Q: What surface does this nanobody cover on its target, an RNA polymerase sigma-70 region 4 domain-containing protein from Actinomycetes?

Target, possibly one domain of the protein: MAAAVPTPSAPFTGAYDAVALLGDLVASRAAPDRGDLHQRLTAALSWVDDLVPPLDPLVVTVADEFQGVYATAGDAVLASLLVRLALLPAQDVRCGIGRGEVRVIDASRTPALQDGSAWWAARAAIEEAERRAGSPATRGCRTWYLEGERGRGAAGAEAGGGGGGAGVSGAEAGQQPDGWPSASAIQALLVLRDELVSHLDDRPLRVLRGVMSDLTQTMVAEQEGITQSAVSQLISRGGLAAVKEAHAILRRPVPSA

Starting nanobody: DVQLVESGGGLVQAGGSLRLSCAASGFTFSSDYMYWGRQAPGKGREWVSGITSDGNRAAYASSVKGRFTISRDNAKNTLYLQMNNLKPEDTALYYCARYDRSTGKSWLSGIDHWGQGTQVTVSS

A: It covers a largely nonpolar patch around target Phe12, Tyr16 and the loop from Pro54 to Pro57, dotted with the acids Asp17, Asp56 and Asp75. Numbering is sequential along each chain and follows no antibody scheme. Every structure and outcome here is a computed prediction, not a laboratory measurement.

Q: Each step mutates the best design so far, the parent. What does W107Y do?

A: Binder Trp107, in CDR3, lies against target Tyr16, Leu55 and Asp56, hydrogen bonding to Tyr16 and, through its backbone, to Asp56. Tyrosine is predicted to weaken binding. The mutant cannot be placed reliably, so contacts offer no explanation, but an aromatic ring alone seems insufficient.

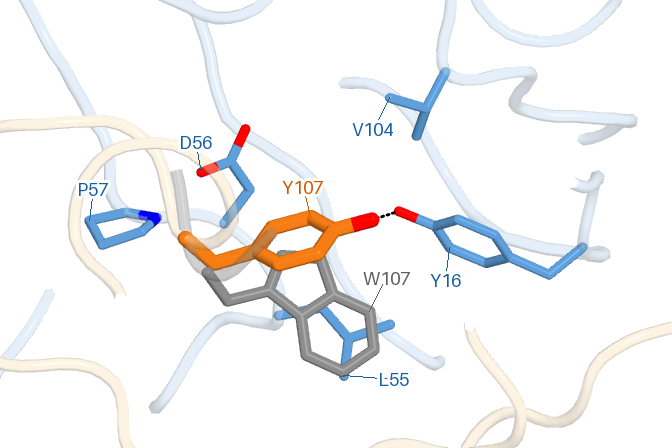
W107Y beside target Tyr16, Leu55 and Asp56, with the old side chain gray, the new one orange and target residues blue. Here and below, any dashes link polar atoms that lie close in one sampled model; the text follows the consensus of the predictions, so the two can differ.

Q: And S106T, next door?

A: Binder Ser106 hydrogen bonds to target Asp56. The calculation disfavors threonine and yields no dependable pose. The added methyl group may crowd that bond.

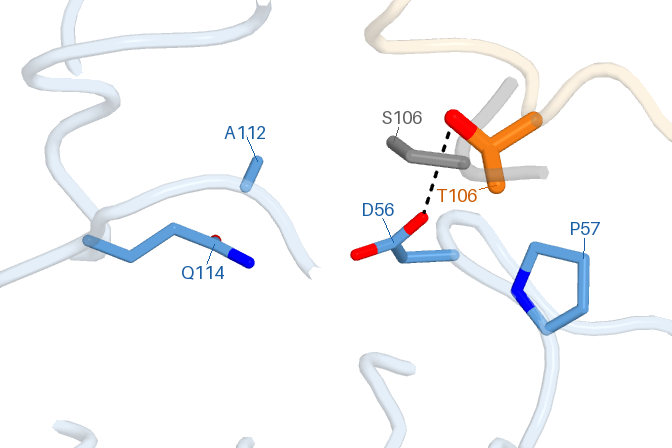
S106T near target Asp56, Pro57, Ala112 and Gln114.

Q: What about T103S?

A: Binder Thr103, also in CDR3, makes no consistent contact with the target. Serine is favored by the calculation, and this design becomes the parent. Ser103 has no lasting contact either. Elsewhere, binder Arg57 gains target Thr72, while binder Arg45 and Ala59 lose target Thr13 and Leu55, respectively. These changes do not clearly explain the gain, which may come indirectly from loop shape.

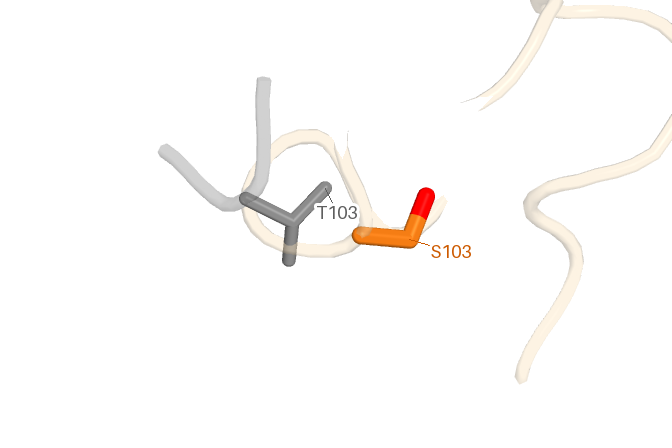
T103S, with no target residue near enough to draw.

Q: How do S106R and S109W fare together?

A: Binder Ser106 bonds to target Asp56, while binder Ser109 touches target Pro11 and Ala107 and hydrogen bonds to the latter's backbone. The pair is predicted to weaken binding greatly, and no trustworthy pose emerges. Bulky side chains may not fit where serines make close polar contacts, though neither mutation can be blamed individually.

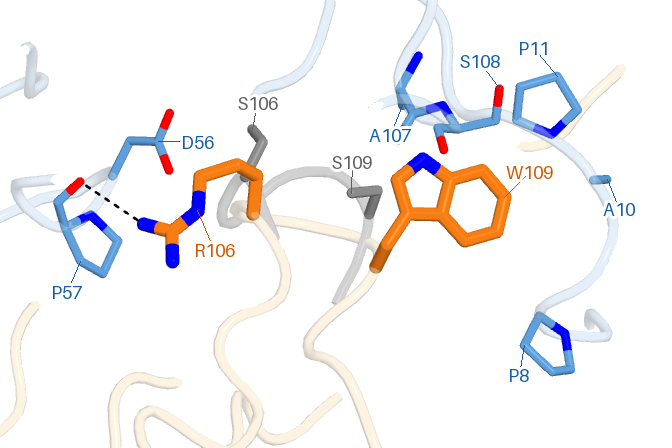
S106R and S109W near target Pro11, Asp56, Pro57 and Ala107.

Q: What happens with W107M?

A: In this parent, binder Trp107 rests on target Leu55 and bonds through its backbone to target Asp56. Methionine is strongly disfavored by the calculation. It still touches Leu55, but its backbone bond moves to that residue. Binder Tyr33 loses its bond to target Pro54, and binder Arg57 leaves target Ala71 and Thr72. Those losses may outweigh the contacts that binder Arg45 and Ala59 recover.

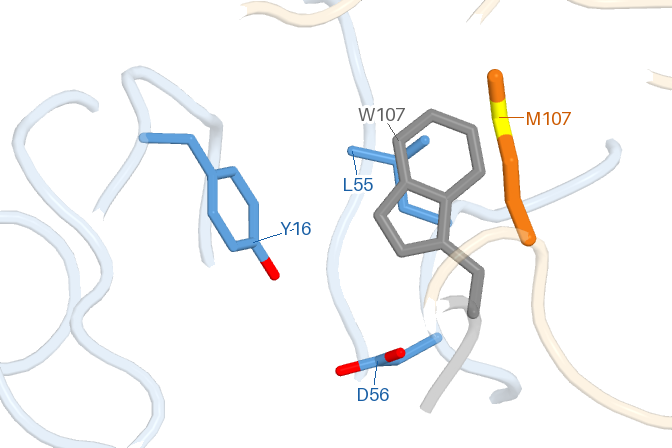
W107M beside target Tyr16, Leu55 and Asp56.

Q: And T52I combined with W107M?

A: Binder Thr52, in CDR2, has no stable target contact, and Trp107 sits as just described. This pair is predicted to strengthen binding, and both mutations join T103S in the parent. The nanobody shifts, with Ile52 grazing target Pro53. Met107 lies against target Tyr16 and Leu55 and keeps the backbone bond to Asp56, although binder Ser106 loses its own bond there. Binder Arg45 also bonds to target Thr13.

Only Ile52 separates this design from the previous one, so it makes the difference alongside methionine, perhaps by encouraging a pose that suits it. Its effect alone is unknown.

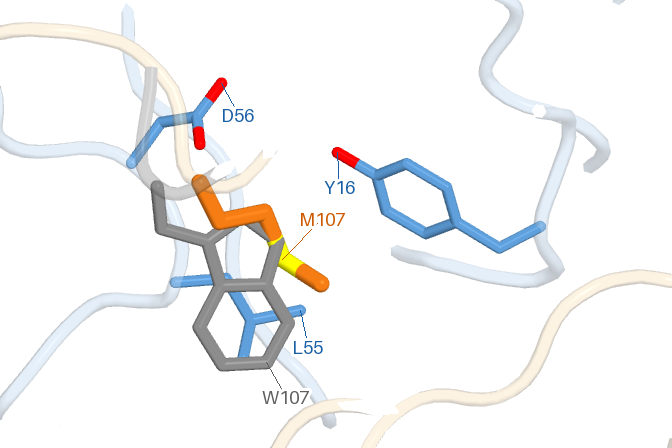
W107M in the double mutant, beside target Tyr16, Leu55 and Asp56.

Q: What does R57S do?

A: Binder Arg57, in CDR2, lies along target Ala71 and Thr72 and forms a salt bridge with Asp75, close to the like charge of target Arg251. The calculation strongly disfavors serine, leaving the pose uncertain. A short, neutral side chain probably supplies neither the packing nor the charge pairing.

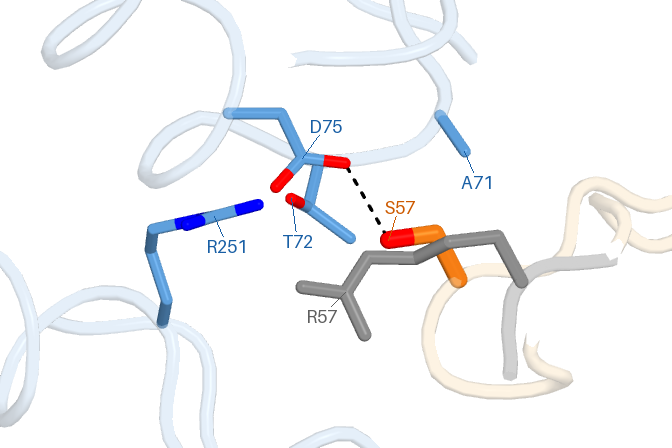
R57S near target Ala71, Thr72, Asp75 and Arg251.

Q: How about Y33L, in CDR1?

A: Binder Tyr33 hydrogen bonds to the backbone of target Pro54. Leucine is predicted to weaken binding sharply. It only brushes Pro54 and has no hydroxyl for that bond, a likely cause. Binder Arg57 also loses target Ala71, while binder Asn56 picks up target Pro253.

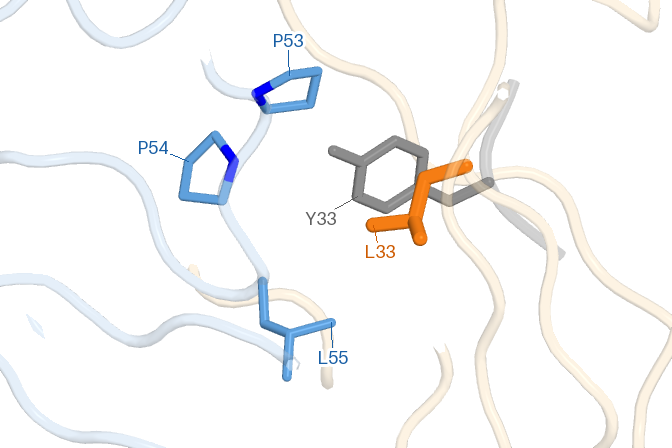
Y33L beside target Pro53, Pro54 and Leu55.

Q: What comes of R57N with S109F?

A: Binder Arg57 pairs with target Asp75, and binder Ser109 touches target Ala107 and bonds to its backbone. The combination is heavily disfavored by the calculation, with no reliable placement. Asparagine lacks the charge and phenylalanine the hydroxyl, so either or both could be responsible.

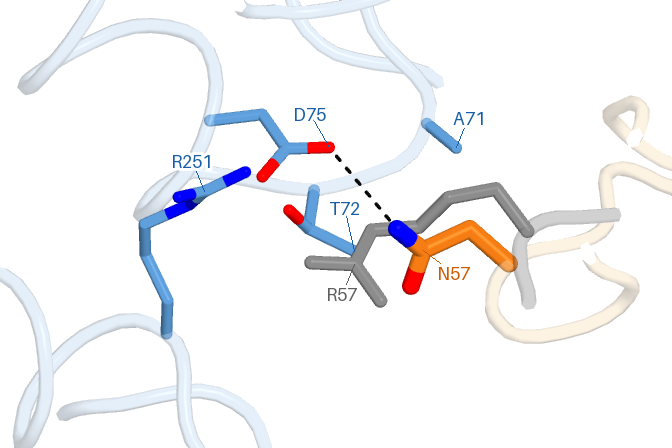
R57N in the double mutant, near target Ala71, Thr72, Asp75 and Arg251.

Q: And R57K?

A: Binder Arg57 spans target Ala71, Thr72 and Asp75. Lysine keeps the positive charge, yet is predicted to weaken binding greatly, and its pose is unresolved. Arginine's reach and flat guanidinium group, which can donate several hydrogen bonds, seem to matter beyond charge.

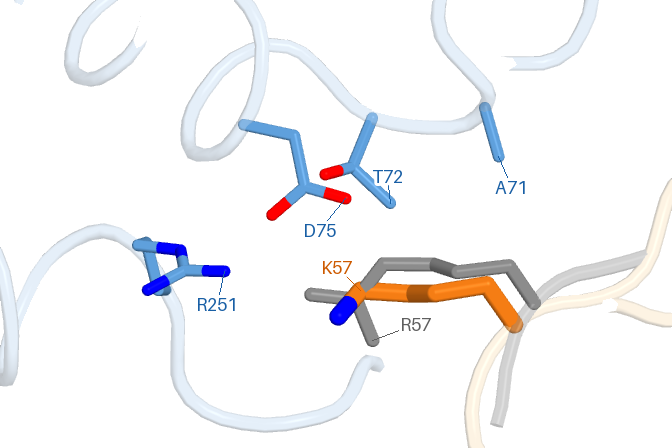
R57K near target Ala71, Thr72, Asp75 and Arg251.

Q: What does L108M change?

A: Binder Leu108, in CDR3, touches target Val104. The calculation favors methionine, which is carried into the parent. The pose shifts, and Met108 reaches target Gly14 and Tyr16 as well as Val104, while binder Arg45 gains target Pro8. The longer, unbranched side chain plausibly follows this nonpolar surface more closely.

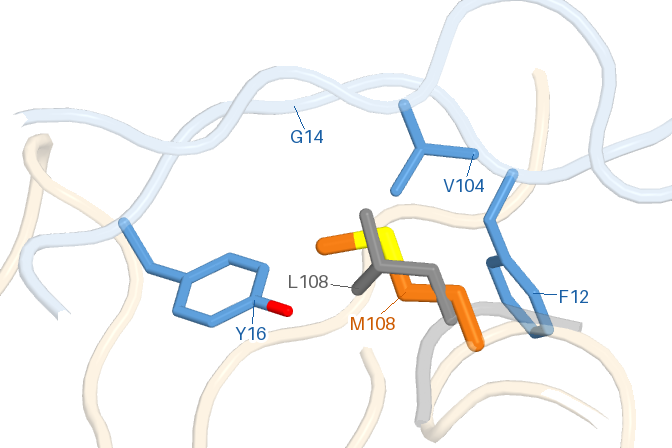
L108M among target Phe12, Gly14, Tyr16 and Val104.

Q: How does Y33E fare?

A: Binder Tyr33 still bonds to the backbone of target Pro54. Glutamate is strongly disfavored by the calculation. It just skims target Pro53, and binder Arg57 loses target Ala71. New contacts appear elsewhere, including a backbone bond between binder Tyr60 and target Asp17. A carboxylate cannot donate a hydrogen bond to a backbone carbonyl, which probably contributes to the drop.

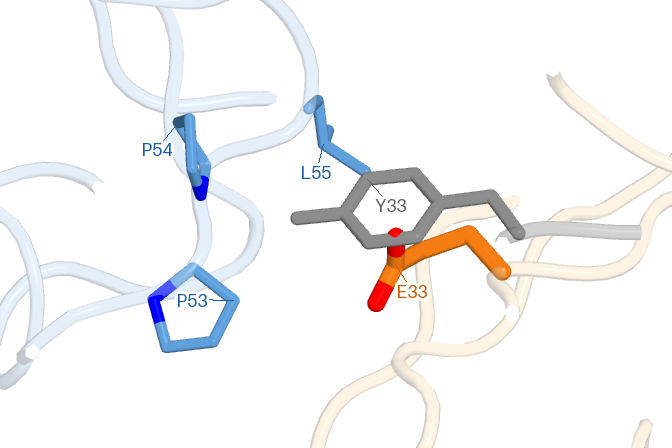
Y33E beside target Pro53, Pro54 and Leu55.

Q: What about M107Q?

A: Binder Met107 lies against target Tyr16 and Leu55, with a backbone bond to Asp56. Glutamine is predicted to weaken binding. It retains that bond and adds one to Tyr16, but gives up the packing. In this parent, nonpolar contact appears to be worth more than the extra hydrogen bond.

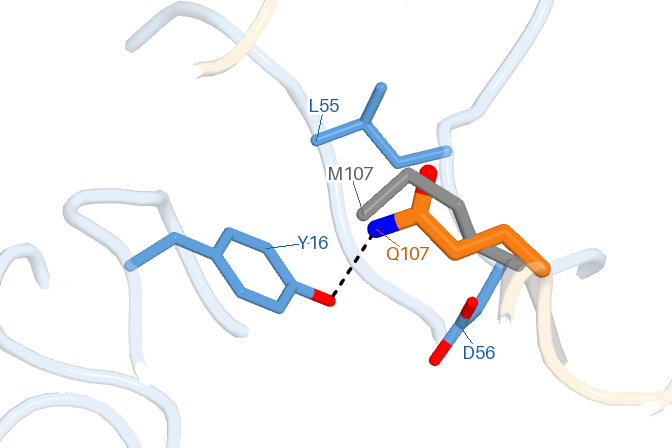
M107Q beside target Tyr16, Leu55 and Asp56.

Q: And Y33S?

A: This step replaces the binder tyrosine that bonds to target Pro54. The calculation disfavors it, though by a smaller margin than leucine or glutamate. Ser33 makes no persistent contact. Binder Arg45, Arg57 and Ala59 lose some packing, while binder Asn56 and Met108 gain contacts. Serine's hydroxyl probably sits on too short a side chain to reach Pro54. The contacts do not clearly explain the milder penalty.

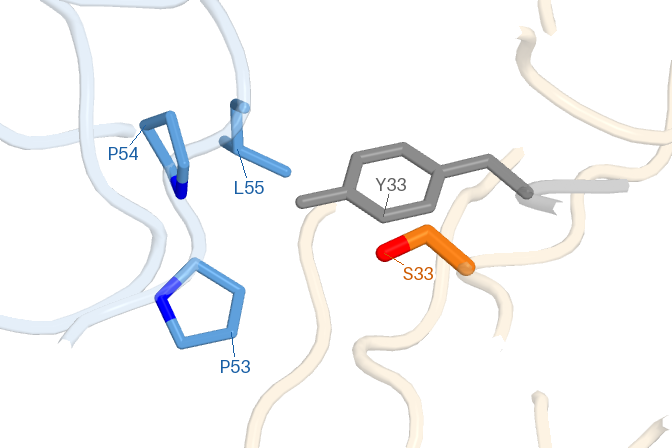
Y33S beside target Pro53, Pro54 and Leu55.

Q: Which design comes out best overall?

A: The one carrying T52I, T103S, W107M and L108M. It is predicted to bind far more strongly than the starting nanobody, with moderate confidence in the modelled interface.

Its sequence: DVQLVESGGGLVQAGGSLRLSCAASGFTFSSDYMYWGRQAPGKGREWVSGIISDGNRAAYASSVKGRFTISRDNAKNTLYLQMNNLKPEDTALYYCARYDRSSGKSMMSGIDHWGQGTQVTVSS

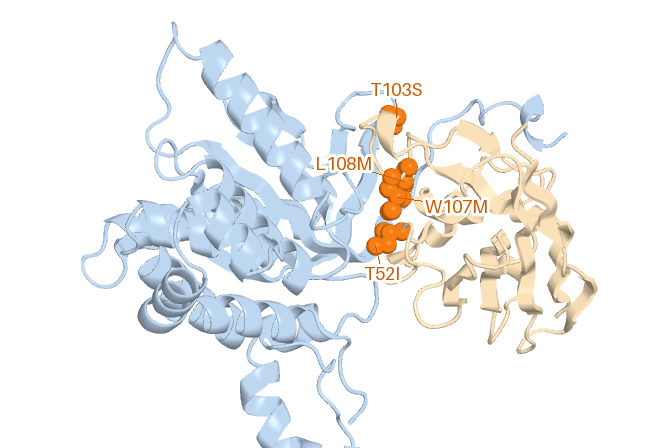
The final complex, with the target pale blue, the binder pale orange and the mutated side chains as orange spheres.

Q: What does this target want from a binder?

A: The predictions favor nonpolar cover for target Phe12, Tyr16, Leu55 and Val104. Binder Met107 and Met108 supply it, alongside the unvaried Trp47, Ala59, Ile111 and Trp114. Met107 is favored over tryptophan only in the company of Ile52.

Around that patch, they favor specific polar partners: binder Tyr33 for the backbone of target Pro54, and binder Arg57 for target Asp75. They also favor keeping the binder's small Ser106 and Ser109, although Ser106 loses its bond along the way and the evidence for Ser109 comes only from paired mutations.

They argue against replacing binder Tyr33 or Arg57, even with a residue that keeps the hydroxyl or the charge, against tyrosine or glutamine at binder position 107, and against adding bulk at those serines.